Target, a nuclear transport factor 2 family protein from Actinomycetes: MTTTSATPTLVELSRKVAELSDRVRELTDRSEISTLVDAYFLSMDRRRFDSETVASLFTPDVTFDFPVGGSDLSDYAEAFGEVFGWYKFTHHVSGNHIVRLDGDRATLRWNAIMVHVHSDATVTARGLEPGARFDTGGVFEAEAVRTADGWRFRRLVLTDEVGWTNGTPPPAGPAL

Starting binder, a nanobody: EVQLVESGGGLVQAGGSLRLSCVASGIIISRSIIAWYRQPPGNERDWVATIFLGAPDSADSVKGRFTVSRDNAKNTLYLQMNSLEPEDTATYYCWDFKHRIWGQGTLVTVSS

The two are predicted to dock like this:
Amino acid sequence: MTTTSATPTLVELSRKVAELSDRVRELTDRSEISTLVDAYFLSMDRRRFDSETVASLFTPDVTFDFPVGGSDLSDYAEAFGEVFGWYKFTHHVSGNHIVRLDGDRATLRWNAIMVHVHSDATVTARGLEPGARFDTGGVFEAEAVRTADGWRFRRLVLTDEVGWTNGTPPPAGPAL
Amino acid sequence: EVQLVESGGGLVQAGGSLRLSCVASGIIISRSIIAWYRQPPGNERDWVATIFLGAPDSADSVKGRFTVSRDNAKNTLYLQMNSLEPEDTATYYCWDFKHRIWGQGTLVTVSS
């Protein structure tokens, strides 16, 4: 005597494989999108604003809504190269990623803690102690899309939600 | 098109006060880094004050006397200048970091 509960049919197994494949795809997409966030933050700390790095992070039509840098890719390298030139080094840390996945599109938000150690020129000009910092915190919102080469940002926003600063900011502008 | 227009300059006696305005169009001040600079007669432009991600900061020469602020509803940056000294005589400019745009300036003359 046999029961159907002890021996799954080929149809039942095929259905479970399809379900597991869909779940794996969703988990993989969420992981890749979270990695995209951290790759973006790492690119800023490494000062990587070249076309190859840009293409690995953004769609060609990406837009930025930030207080610094450009609004799109047309002046991305120049604008962010200048901004990060204010500092000896930076650490951008992301956390609390929330991803809303919808097929080949995603919306997401994360908290950011952004540490900026002033350049020696700023330390001297402002009479600061060596190692002086300007730290900021805030919330990013973004849209990402799946492309043939992986997930890419299409829109990034630094929101006004829960923003803070600590320390002496750089004198933003033509310093000379 | 991004445009910055300064106003509020004029002649003031030493020890007096003025408030400068910088009205922006084509940008949103609450999402911008906009600074005040000044150019004394015969000299280069000097940084005065900035609001950077909500953090005001100013040059040591004006600290305690000048205060930068903004009104997001009017899309306007302000510079409140108190205890003015003849050395504060200059043309005052606002500058938007993102777009690299200067205003046309407003002249402040402080008489002794």

The target site combines a proline-rich loop (P169 to P174), nonpolar P67, V68, W86 and F134, and acidic D65, E82 and D160. Numbering is sequential along each chain, not an antibody scheme. All structures and binding outcomes here are computed predictions, not measurements. Each variant is compared with the baseline, the best design so far.

## Variant 1

Would R31K, in CDR1, help or hurt predicted binding?

Result: Neither, really, so R31 stays. Lysine keeps arginine's salt bridge to target D65, suggesting that either positive side chain serves.

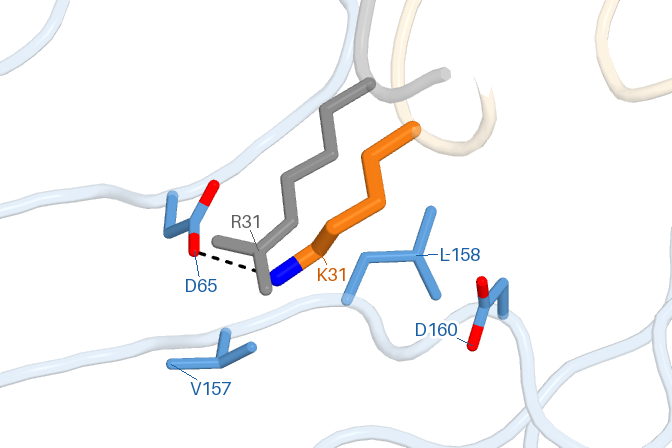
R31K near target D65 and D160, with the old side chain gray, the new orange and target residues blue. In every panel, a dashed line is a polar contact in that particular model; the text counts only contacts that most of the models share.

## Variant 2

True or false: I28D+D57S+S58V, spanning CDR1 and CDR2, would boost predicted affinity.

Result: False; it stays level, and the baseline stands. Binder positions 28 and 58 make no lasting contact either way. Position 57 trades packing against target P169 for a glancing touch on T165.

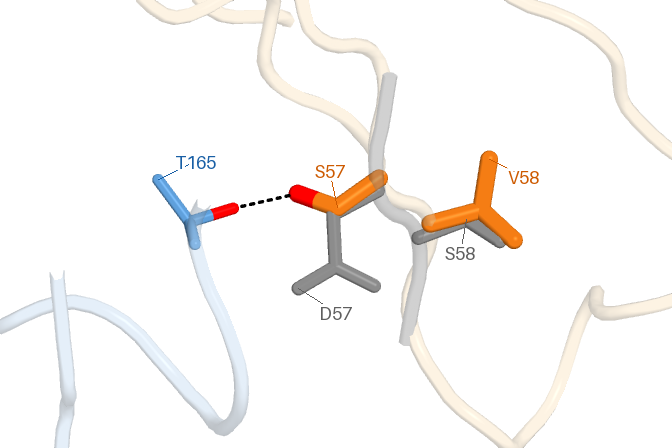
D57S+S58V near target T165, with the old binder overlaid on the new pose.

## Variant 3

Is A35P, in CDR1, predicted to bind better, worse or the same?

Result: The same, so A35 stays. Neither side chain engages the target steadily.

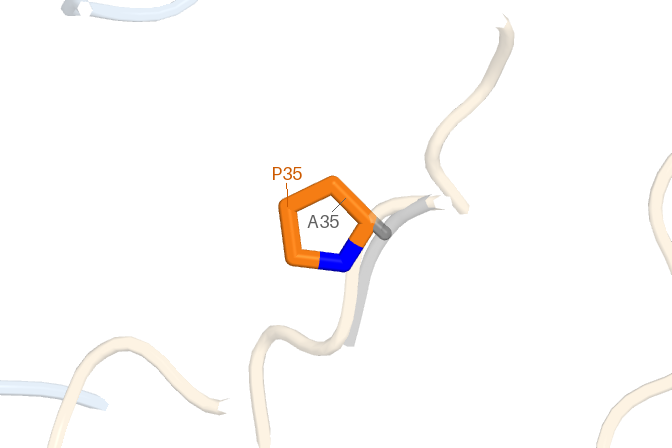
A35P, with the old binder overlaid on the new pose and no target residue close enough to draw.

## Variant 4

Would S30R, in CDR1, help or hurt the modelled interaction?

Result: Help, and it joins the baseline. Serine only grazes target D160, whereas the longer, positive arginine packs against it and forms a salt bridge, a likely source of the gain. Other contacts adjust: binder R31 gains a hydrogen bond to the target D65 backbone, while binder I33 leaves target P67.

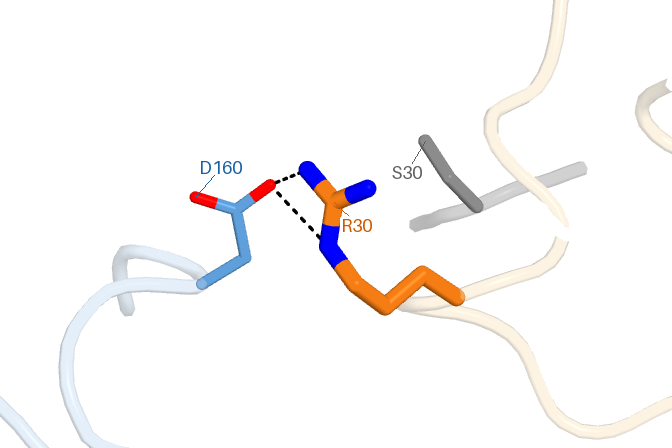
S30R beside target D160.

## Variant 5

True or false: R31L would raise predicted affinity.

Result: False; it goes down, so R31 stays. Leucine rests against target T159 and D160 but loses the D65 salt bridge and hydrogen bonds to the D65 and L158 backbones. Since lysine is tolerated, this position seems to prefer a positive hydrogen-bond donor.

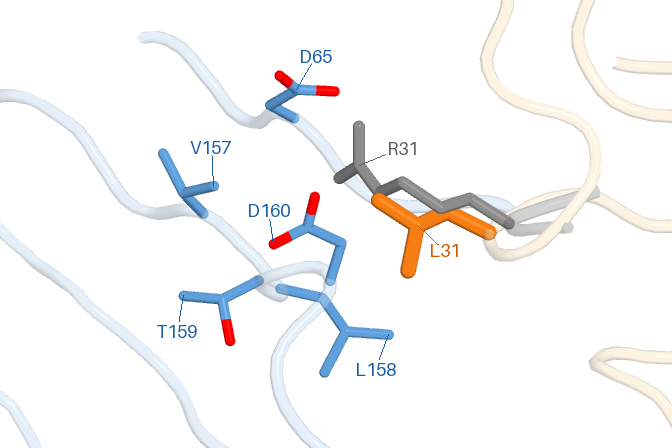
R31L among target D65, L158, T159 and D160.

## Variant 6

Is P56T, in CDR2, expected to bind better, worse or the same?

Result: Better, and it is carried forward. Both residues merely brush target P169, so the contacts do not explain the gain. Replacing rigid proline may let the loop settle differently.

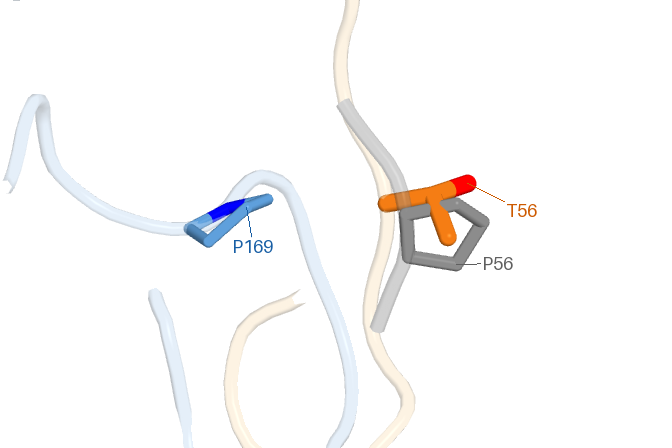
P56T near target P169.

## Variant 7

Would I33L+F97H+R100K, spanning CDR1 and CDR3, help or hurt predicted binding?

Result: Help, and all three enter the baseline. Binder I33 only skims the surface, but L33 packs against target V68, W86, P170 and A172. Binder H97 keeps target W86 while giving up V68, E82 and A172, and binder K100 retains the salt bridge to target E82. Leucine's different branching may suit this nonpolar patch, though the combination isolates no single mutation.

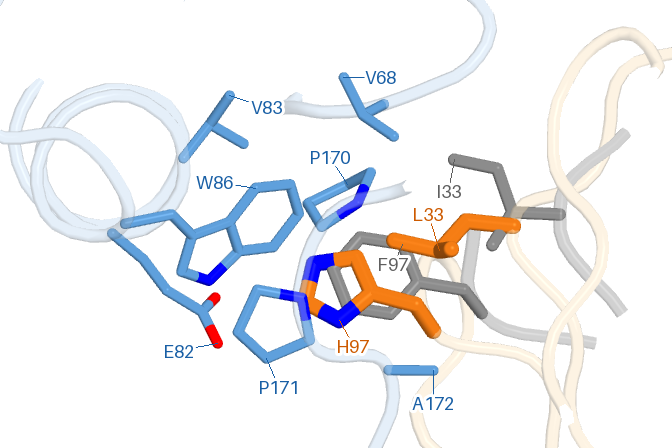
I33L+F97H among target V68, E82, W86, P170 and A172.

## Variant 8

True or false: T50W, in CDR2, would boost computed affinity.

Result: False; it falls sharply, and T50 stays. Threonine lies against target P169. Tryptophan also reaches F134 and T165, but the pose shifts: binder L33 and F52 lose target P170, and L33 also loses target A172. The bulky ring probably pushes its neighbors off the proline-rich loop.

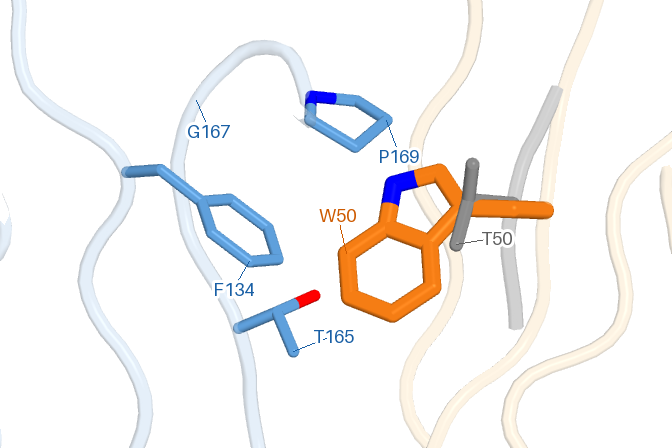
T50W near target F134, T165 and P169, with the old binder overlaid on the new pose.

## Variant 9

Is predicted binding better, worse or the same with G54R, in CDR2?

Result: The same, so G54 stays. Glycine hardly meets target T165. Arginine hydrogen-bonds to the target G163 backbone, but binder L53 loses its hold on target T165, perhaps cancelling the benefit.

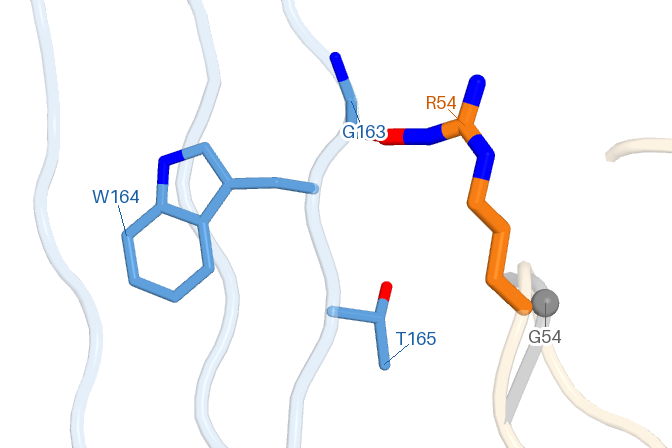
G54R beside target G163, W164 and T165.

## Variant 10

Would T50P help or hurt the modelled interaction?

Result: Neither, and T50 remains. Proline preserves the contact with target P169 and adds L176. Set beside T50W, this suggests that compactness matters more here than threonine's hydroxyl.

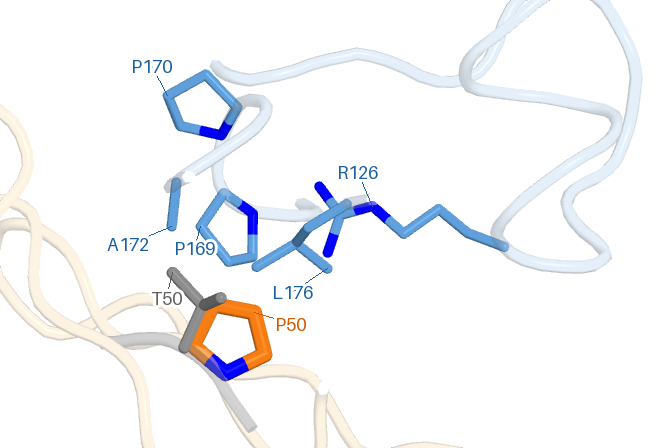
T50P near target P169, P170 and L176.

## Variant 11

True or false: I29V, in CDR1, would increase predicted affinity.

Result: False; it holds steady, and I29 stays. Neither residue keeps a target contact, so trimming one carbon plausibly matters little.

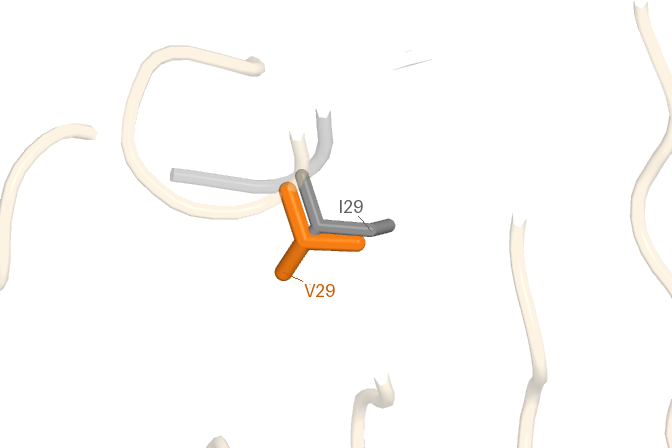
I29V, with no target residue near enough to draw.

## Variant 12

Is K98R, in CDR3, predicted to bind better, worse or the same?

Result: The same, so K98 stays. Both side chains donate a hydrogen bond to the target F66 backbone. Arginine adds one to the target G69 backbone without evident benefit.

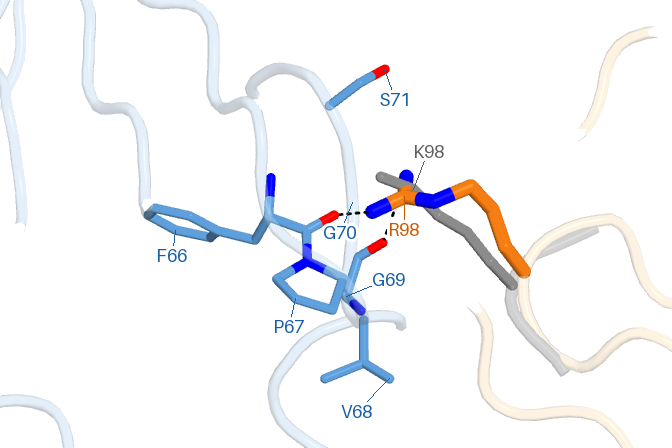
K98R beside the target loop from F66 to S71.

## Variant 13

Would L53Y, in CDR2, help or hurt computed binding?

Result: Neither, and L53 stays. Tyrosine extends packing from target T165 to P67 and V162, while the backbone hydrogen bond to T165 passes from binder residue 53 to G54. The wider contact brings no clear advantage.

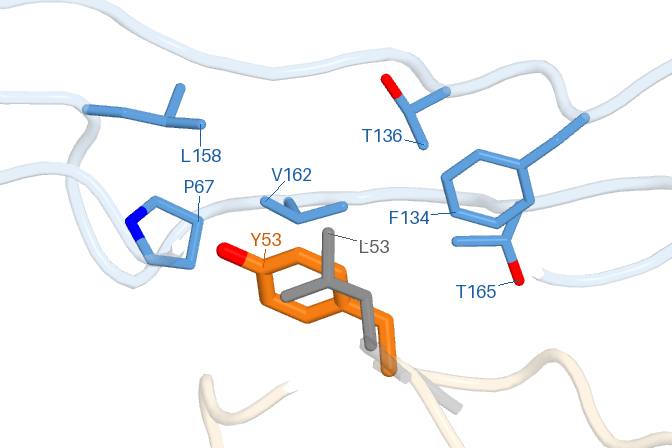
L53Y among target P67, V162 and T165.

## Variant 14

True or false: L33R would boost predicted affinity.

Result: False; it drops, so L33 stays. Arginine still lies against target V68 and W86, but exchanges packing with P170 and A172 for hydrogen bonds to the P170 and P171 backbones. Burying a charge in this nonpolar patch probably costs more than those bonds repay.

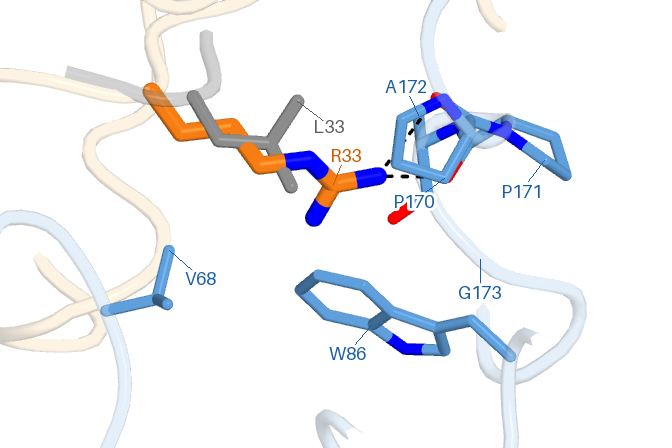
L33R among target V68, W86, P170 and P171.

## Variant 15

Is R30S+H97F+K100R expected to bind better, worse or the same?

Result: The same, and the baseline stands. Binder position 30 loses its salt bridge to target D160, position 97 regains target V68, E82 and A172, and position 100 still pairs with target E82. Only I33L+P56T separates this variant from the start, pointing to L33 as the likely contributor in variant 7. Binder R30 may be dispensable here, or the other reversions may offset its loss.

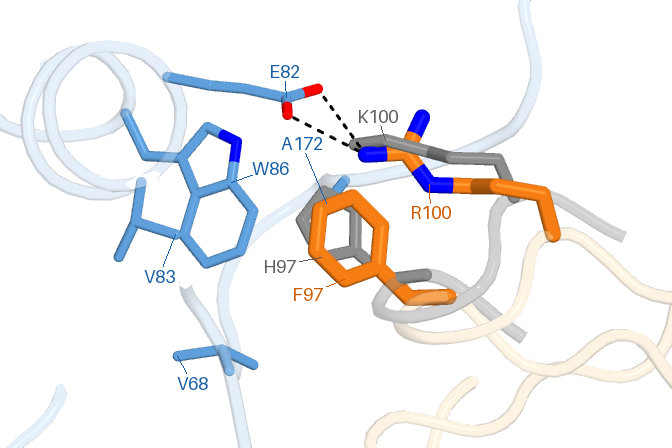
H97F+K100R near target V68, E82, W86 and A172.

## Variant 16

Would H97F alone help or hurt predicted binding?

Result: Neither, so H97 stays. Both rings rest against target W86, and phenylalanine also meets E82. Either ring appears sufficient.

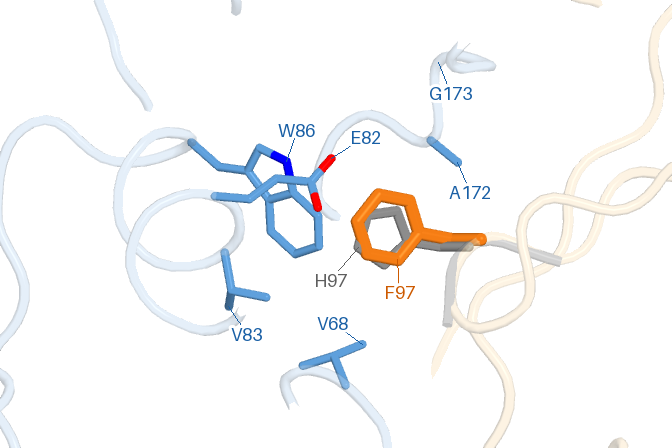
H97F near target E82 and W86.

## What the target wants

The best design carries S30R+I33L+P56T+F97H+R100K. It has a confidently modelled interface and is predicted to bind far better than the start.

Final sequence: EVQLVESGGGLVQAGGSLRLSCVASGIIIRRSLIAWYRQPPGNERDWVATIFLGATDSADSVKGRFTVSRDNAKNTLYLQMNSLEPEDTATYYCWDHKHKIWGQGTLVTVSS

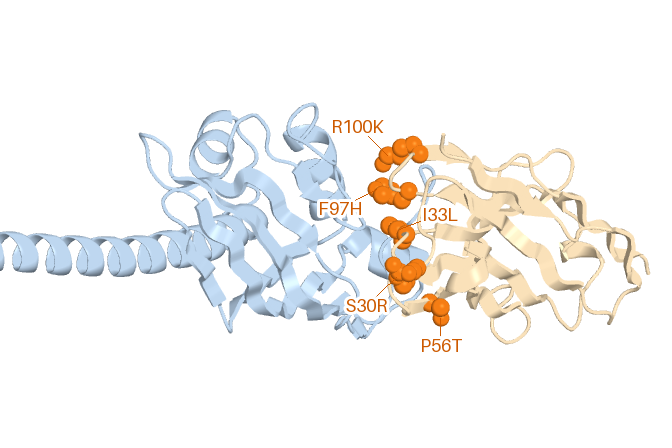
The final complex, with the target pale blue, the binder pale orange and side chains that differ from the start as orange spheres.

The predictions favor a nonpolar center. Binder L33 fits against target V68, W86, P170 and A172, supported by a compact residue at binder position 50 and a histidine or phenylalanine at 97. Binder F52, W95 and W102 cover target prolines, though no variant tests them.

Around that center, the predictions favor positive side chains. Binder R30 pairs with target D160 and helps when introduced, although it may not be essential. Binder position 31 accepts arginine or lysine near target D65 and D160, even though the final model lacks the D65 salt bridge. Either residue also serves at binder position 98, facing the target F66 backbone, and at 100, facing target E82. Threonine is preferred to proline at binder position 56, for reasons the contacts leave open.

The models argue against great bulk at binder position 50, a positive charge at 33 and a nonpolar replacement at 31. Extra contacts from binder positions 53, 54 and 98 bring no predicted gain.